# Designing a nanobody against fatty acid-binding protein 2

How does a binder grip a surface that mixes small greasy patches, hydroxyl groups, exposed backbone and charges of both signs? That is the problem posed by this site on fatty acid-binding protein 2 from Obtectomera, where strands and adjoining loops call for different chemistry within a short distance. All structures and binding effects here are computed, and none has been checked by experiment.

Target sequence: MAFEGKVYVHDRDENFEGFVATLGLTEDKLEKLKNYKPKFKLEKNGDTYTMTSFSDSRNNVVTFKLNEEFDEAVMDGRAAKTTFTLDGNTLTQVQKFEIGTITTKREFFDDKLIATINRSGWDGTAVRYYKA

Starting nanobody: QVQLVESGGGLVQAGGSLRLSCAASGLTFSTYSLGWFRQAPGKEREFVAAIFSNGVTYYADSVKGRFTISRDNSKNTQYLQMNSLKPEDTAVYYCAADRIRYSINQDYIDYWGQGTQVTVSS

Predicted starting complex, target first:
């Protein structure tokens, strides 16, 4: 699979600040998130996936099986009810909160990763681009 | 009421081995995501290793192949076996536990241990 053995490094964004603005964060948290430019890795072992977002010394690691809802710890201490699905090279993450749903579609290519973010109640789209 | 207590730190020569232990009271490790983090003087705390409730493990690149995280649910204890130690591994090592079974996020850990010093001399 295209993602195996790769680390995707953040390259650029389209409208990521627009998405971040919908989250109701304090000014200092908003600035931290705007400057969050992680490396990204996805690994498969049997039927289990491990997704890692990391920047400098910080790591956020999630392990999951496809089509099985689980509690995911997210930024600001809230929990989401999260489901991952995979269609071809596109991994879709649906995070359900009390205040709405965030959908992130990640397209894995040999040389790049494209993450598209939509949120319930927001008519915009954010895109994050990564290079392998 | 919840306590995580690390042990097994100390001084060791480069190339040596140490085994860190973290025993818990006030919670049952078997349903938690568990991890080890470390902090060298003047640096931010950094991720080392995690083991999830389903047995999946994950390691920072700097320690992969040298360190092994494990747990013994009958003793409510997790371990970090550290082999081929380097001076760069010198740090205070912290045990971590989070109630979210399949996720560990450094900024939102439920419980931290007090830390144990590991010093690797050349």
């Amino acid at each position: 699979m295209a993602f195996e053995g790769k680390v995707y490094v953040h390259d650029r964004d389209e409208n990521f600040e627009g998405f971040v603005a919908t989250l109701g964060l304090t000014e200092d948290k908003l600035e931290k998130l705007k400057n969050y430019k992680p490396k990204f890795k996805l690994e498969k072992n049997g039927d289990t996936y491990t997704m890692t977002s990391f920047s400098d010394s910080r790591n956020n690691v999630v392990t999951f099986k496809l089509n099985e809802e689980f509690d995911e710890a997210v930024m600001d201490g809230r929990a989401a009810k999260t489901t991952f699905t995979l269609d071809g090279n596109t991994l879709t993450q649906v995070q359900k909160f009390e205040i709405g749903t965030i959908t992130t579609k990640r397209e894995f290519f040999d040389d790049k990763l494209i993450a598209t973010i939509n949120r319930s109640g927001w008519d915009g789209t954010a895109v994050r681009y990564y290079k392998a | 009421q919840v306590q995580l207590v690390e042990s097994g730190g100390g001084l060791v020569q480069a190339g040596g081995s140490l085994r860190l232990s973290c025993a818990a009271s006030g919670l049952t490790f078997s349903t938690y995501s568990l991890g080890w983090f470390r902090q060298a003087p003047g640096k931010e705390r950094e991720f080392v290793a995690a083991i999830f409730s389903n047995g999946v493990t994950y390691y920072a690149d700097s320690v992969k192949g040298r360190f092994t995280i494990s747990r013994d649910n009958s003793k409510n204890t997790q371990y970090l076996q550290m082999n081929s130690l380097k001076p760069e591994d010198t740090a205070v090592y912290y045990c971590a536990a989070d109630r979210i079974r399949y996720s560990i996020n450094q900024d939102y850990i439920d419980y931290w241990g007090q830390g144990t010093q590991v010093t690797v001399s050349s």

Residues are numbered sequentially along each chain, not by an antibody scheme. The starting nanobody runs its CDR3 backbone alongside target Asn59, Val61 and Thr63, while CDR2 and the framework meet neighbouring strands and a loop. Every substitution is made in the binder and compared with the current lead, the best design so far.

## Trial 1

Q: What follows from Asn105 to Lys together with Tyr108 to Leu, both in CDR3?

A: The variant is a better predicted binder and becomes the current lead. Asn105 only rested against target Asn60. Lysine keeps that contact, adds a salt bridge to target Glu72 and hydrogen-bonds to the backbone of Ala73. Leu108 sits against target Ala73 and Val74, giving up tyrosine's hydrogen bond to the Asp76 backbone. The new charge pair is a plausible benefit, but this trial cannot divide the credit.

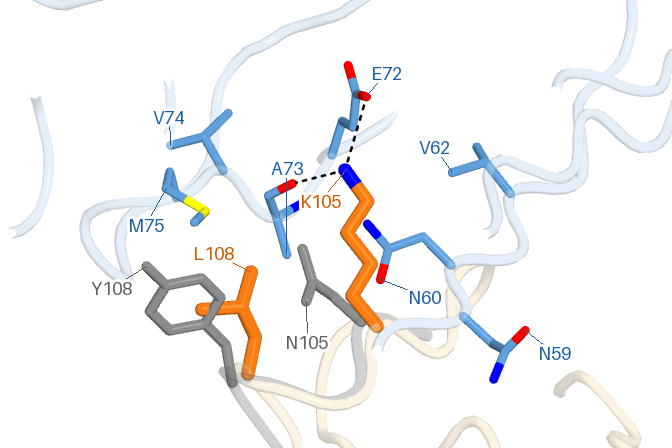
Asn105 to Lys and Tyr108 to Leu near target Asn60, Glu72, Ala73 and Val74, with old side chains gray, new ones orange and target residues blue. Each close-up shows one of several predicted models, with close polar atoms joined by dashes; only those that persist from model to model count as bonds in the text.

## Trial 2

Q: How do Asp107 to Glu and Leu108 to Ile fare in CDR3?

A: They give a poorer predicted binder, and the lead stays. The longer Glu107 keeps the salt bridge to target Arg58 but loses aspartate's close packing there. Ile108 still meets target Ala73 and Val74 and adds Met75. Binder Gln106 loses backbone hydrogen bonds with target Ser57 and Asn59, suggesting that the loop has shifted.

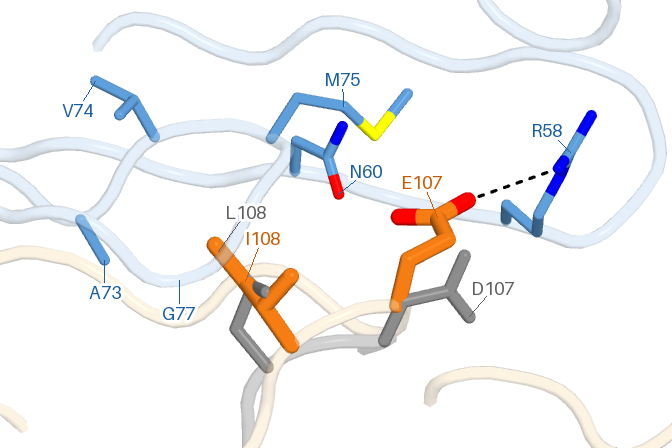
Asp107 to Glu and Leu108 to Ile beside target Arg58, Ala73, Val74 and Met75.

## Trial 3

Q: What happens in CDR2 with Val56 to Leu and Tyr58 to Asn?

A: This is a far poorer predicted binder, and it is dropped. In the lead, Val56 touches target Thr48, while Tyr58 lies across target Thr50, Thr52 and Val61 and hydrogen-bonds to Glu43 and Thr52. Asparagine probably cannot cover that surface, but the variant has no reliable placement, and either substitution could be responsible.

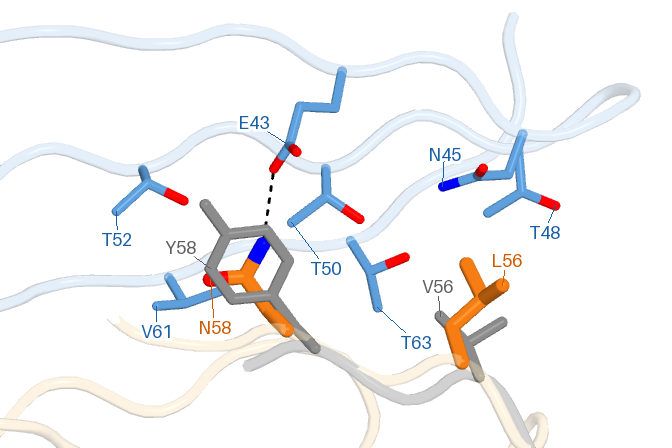
Val56 to Leu and Tyr58 to Asn near target Glu43, Thr48, Thr50, Thr52 and Val61.

## Trial 4

Q: What comes of pairing Ile100 to Leu with Lys105 to Asn in CDR3?

A: The result is a poorer predicted binder, so the lead stands. Ile100 lay against target Asp71 and Ala73, and Lys105 paired with target Glu72. Neutral asparagine cannot form that salt bridge, though the variant's position is too uncertain to separate the effects.

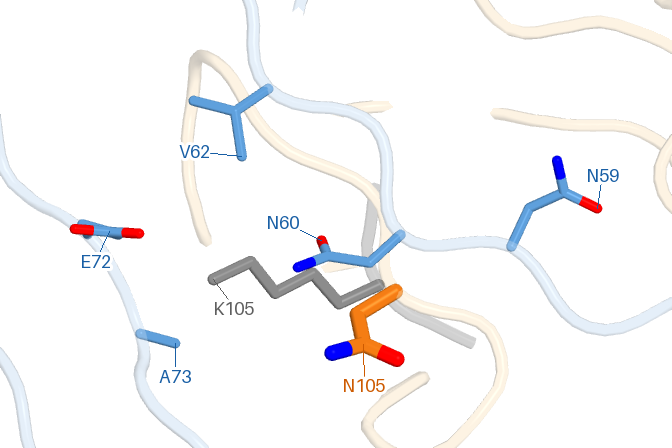
Lys105 to Asn beside target Asn60, Glu72 and Ala73.

## Trial 5

Q: What is the effect of Tyr102 to Phe and Leu108 to Phe in CDR3?

A: The pair makes a far poorer predicted binder and is discarded. Tyr102 rested on target Thr63 and Phe70 and shared a backbone hydrogen bond with Thr63, while Leu108 met target Ala73 and Val74. One substitution removes a hydroxyl and the other adds bulk. Without a dependable model of the complex, the cause stays open.

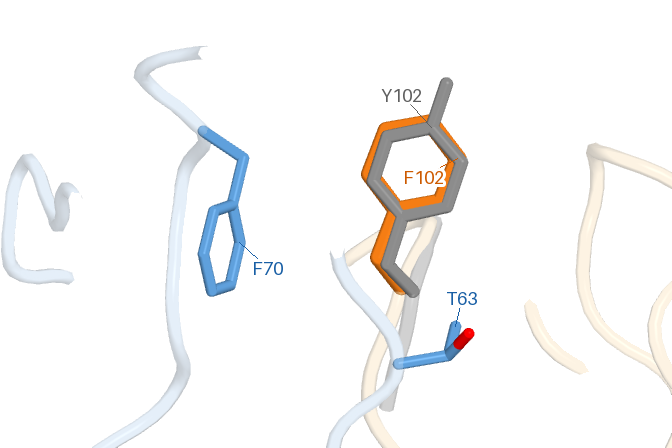
Tyr102 to Phe beside target Thr63 and Phe70.

## Trial 6

Q: How does CDR3 respond to Asp107 to Gly and Leu108 to Pro?

A: The design is a far poorer predicted binder, leaving the lead unchanged. Glycine removes the charge that paired with target Arg58, and proline constrains the backbone where leucine met target Ala73 and Val74. Both could reshape the loop, but no convincing bound arrangement emerges.

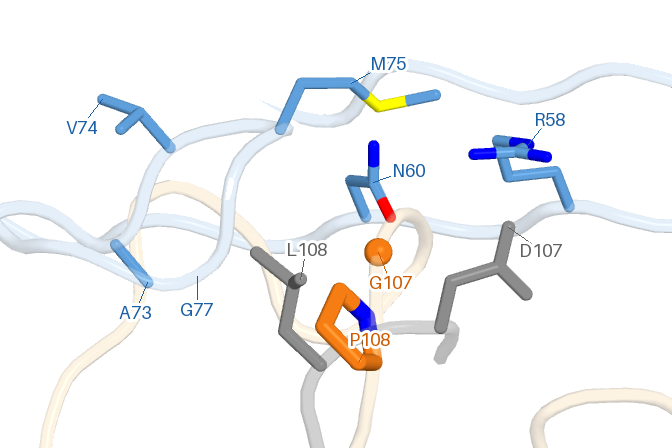
Asp107 to Gly and Leu108 to Pro, overlaid on the earlier design's pose, near target Arg58, Ala73 and Val74.

## Trial 7

Q: What does Gln106 to Ser do by itself in CDR3?

A: It yields a poorer predicted binder and is not kept. Glutamine hydrogen-bonded to the backbone of target Ser57 and Asn59. Serine preserves the bonding to Asn59 but no longer reaches Ser57, which may explain the cost in this lead.

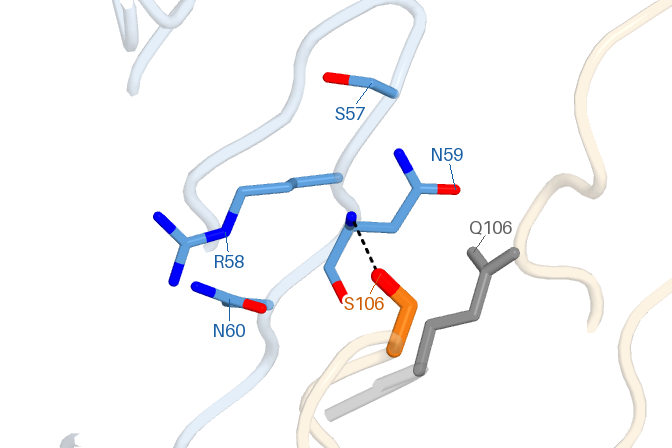
Gln106 to Ser beside target Ser57, Arg58 and Asn59.

## Trial 8

Q: What is the outcome of Val56 to Thr in CDR2?

A: The variant is a far poorer predicted binder and is set aside. Valine lay against target Thr48. Threonine has nearly the same shape but swaps a methyl for a hydroxyl, so this spot may need a nonpolar surface. That reading is tentative, because the variant cannot be placed with confidence.

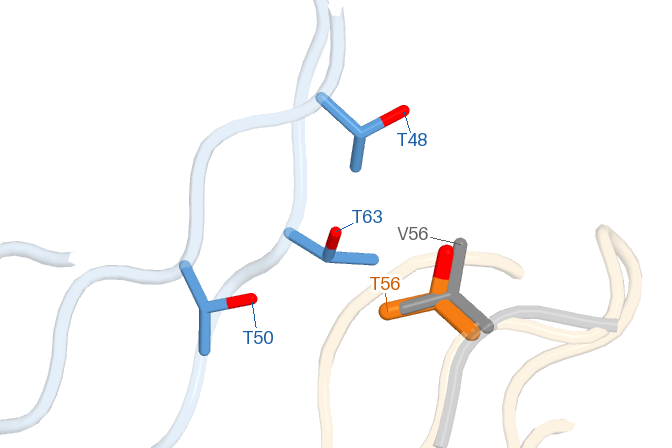
Val56 to Thr near target Thr48, Thr50 and Thr63.

## Trial 9

Q: Where does Ile100 to Ser, in CDR3, leave the design?

A: It is a far better predicted binder and takes over as the current lead. Isoleucine pressed against target Asp71 and Ala73, whereas serine only grazes Ala73. Binder Gln106 also loses its hydrogen bond to target Ser57. These lost contacts do not explain the gain. Perhaps a small polar group suits the acidic surroundings better, or lets the loop settle.

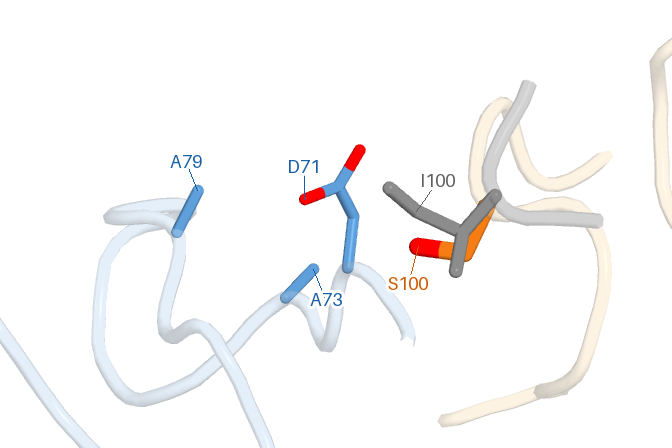
Ile100 to Ser near target Asp71, Ala73 and Ala79.

## Trial 10

Q: What does Lys105 to Asn do alone in CDR3?

A: It produces a far poorer predicted binder, and lysine stays. Asparagine still touches target Asn60, but the salt bridge to Glu72 and the hydrogen bond to the Ala73 backbone disappear. With the substitution isolated, lysine's charge and reach look like the missing features.

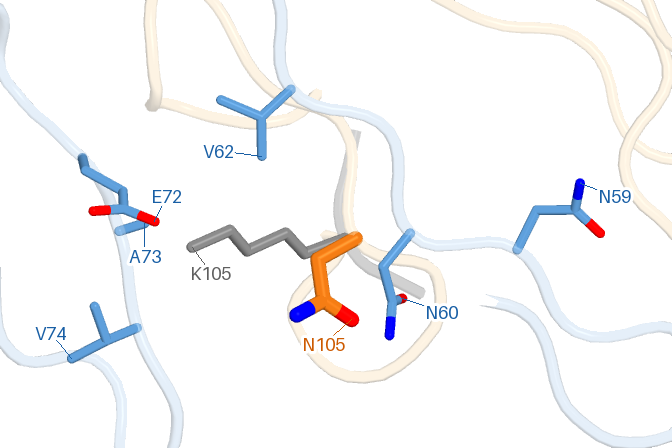
Lys105 to Asn near target Asn60, Glu72 and Ala73.

## Trial 11

Q: And what of Lys105 to Ala?

A: This too is a far poorer predicted binder and is dropped. Alanine retains only the contact with target Asn60, and a new hydrogen bond from binder Ser100 to the target Ala73 backbone does not compensate. Polar and nonpolar replacements lose the same interactions, which supports a need for a long, positive side chain.

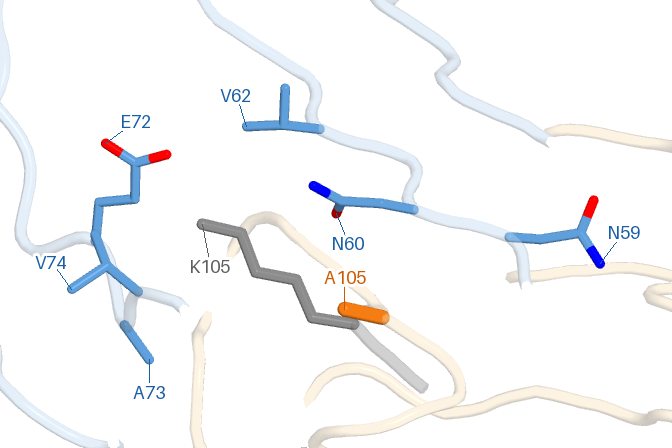
Lys105 to Ala near target Asn60, Glu72 and Ala73.

## Trial 12

Q: How does Ser103 to Asn fare in CDR3?

A: A poorer predicted binder results, and the lead holds. Asparagine keeps serine's contact with target Val62 and adds a hydrogen bond to the Ala73 backbone. Elsewhere, binder Lys64 loses its salt bridge to target Glu43. The larger side chain may nudge the whole nanobody, trading a local gain for a distant loss.

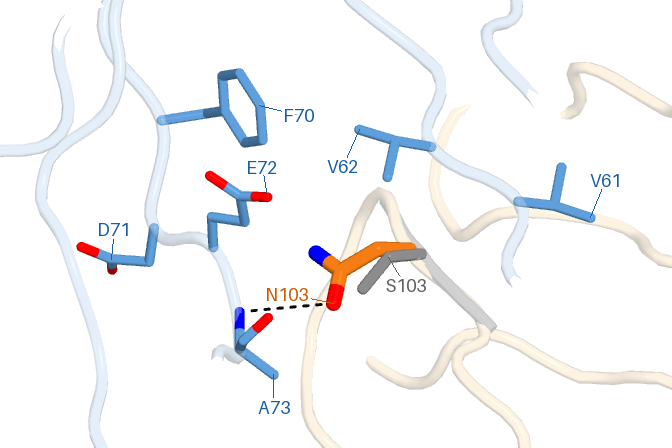
Ser103 to Asn near target Val62, Glu72 and Ala73.

## Trial 13

Q: What follows from Ile104 to Asn with Leu108 to Gln in CDR3?

A: The combination is a far poorer predicted binder and goes no further. Ile104 paired its backbone with target Val61, and Leu108 lay against target Ala73, Val74 and Asp76. Amides may be costly to bury in place of these hydrocarbons, but the uncertain complex singles out neither position.

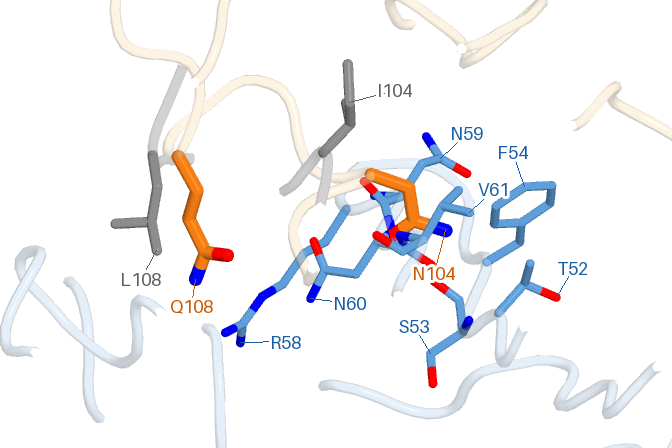
Ile104 to Asn and Leu108 to Gln, overlaid on the earlier design's pose, near target Phe54, Asn59, Asn60 and Val61.

## Trial 14

Q: What happens when Gln106 to Ser is combined with Asp110 to Asn in CDR3?

A: The variant is a better predicted binder and becomes the current lead. Ser106 keeps the bonds to the target Asn59 backbone, while dropping glutamine's other hydrogen bonds to Asn59 and Asn60. Binder Phe47 gains a backbone hydrogen bond to target Asn59. Position 110 loses a negative charge but has no steady target contact before or after. Serine alone was unfavorable in trial 7, so the difference could come from Asn110, from the Ser100 adopted since, or from both.

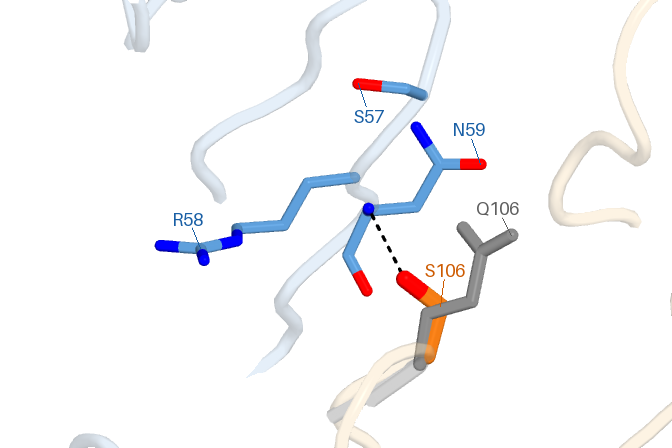
Gln106 to Ser near target Ser57, Arg58 and Asn59.

## Trial 15

Q: What is the effect of Tyr58 to Met in CDR2 with Asp107 to Glu in CDR3?

A: The design is a far poorer predicted binder and is not carried forward. Methionine lacks the hydroxyl that bonded to target Lys41 and Glu43, and the ring that covered Thr50, Thr52 and Val61. Glutamate lengthens the partner of target Arg58. No trustworthy complex shows which matters more.

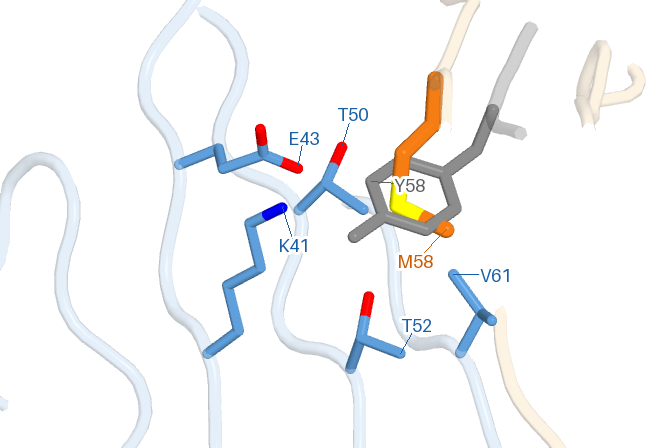
Tyr58 to Met near target Lys41, Glu43, Thr50, Thr52 and Val61.

## Trial 16

Q: How do Tyr58 to Thr in CDR2 and Ser106 to Ile in CDR3 turn out?

A: They make a far poorer predicted binder, and the lead is retained. Binder Thr58 reaches only target Thr50, losing tyrosine's hydrogen bonds and broad coverage. Ile106 touches target Arg58 but forfeits the backbone pairing with Asn59. Either loss could account for the decline.

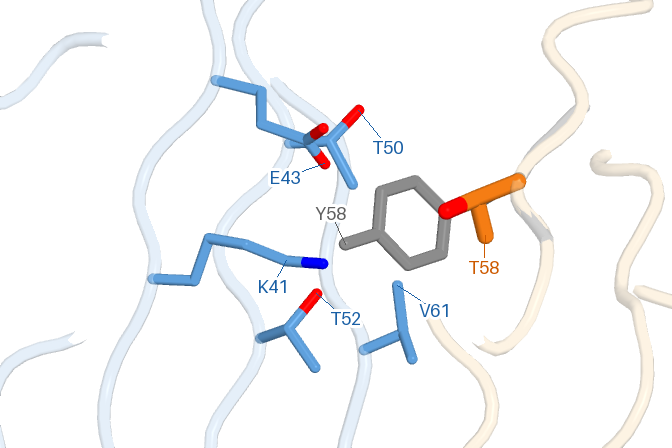
Tyr58 to Thr near target Lys41, Glu43, Thr50, Thr52 and Val61.

## The resulting design

The overall best comes from trial 14 and is a far better predicted binder than the start, with a confidently modelled interface. It carries Ile100 to Ser, Asn105 to Lys, Gln106 to Ser, Tyr108 to Leu and Asp110 to Asn.

Final sequence: QVQLVESGGGLVQAGGSLRLSCAASGLTFSTYSLGWFRQAPGKEREFVAAIFSNGVTYYADSVKGRFTISRDNSKNTQYLQMNSLKPEDTAVYYCAADRSRYSIKSDLINYWGQGTQVTVSS

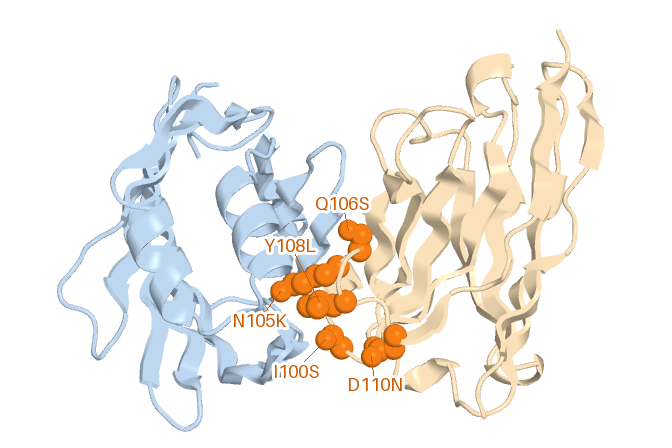
The whole final complex, with the target pale blue, the binder pale orange and side chains that differ from the start as orange spheres.

## What this target wants

The predictions favor a CDR3 whose backbone at positions 102, 104 and 106 pairs with target Thr63, Val61 and Asn59. Single substitutions give the clearest side-chain preferences: long, positive Lys105 toward target Glu72, small serines at 100 and 103, and nonpolar Val56 against target Thr48.

Binder Tyr58 supplies a broad ring and a hydroxyl for target Lys41 and Glu43, Tyr102 meets target Phe70, Asp107 pairs with target Arg58, and Leu108 covers target Ala73 and Val74. Replacing these or Ile104 was always unfavorable, though only tested in pairs. Binder Phe47 and Phe52 add aromatic contact around target Val61, while binder Asp61 and Lys64 complement target Lys41 and Glu43; none of these was varied.

The predictions argue against a short, neutral residue at 105, threonine at 56, isoleucine at 100 and asparagine at 103. They favor Ser106 only in the company of Ser100 and Asn110.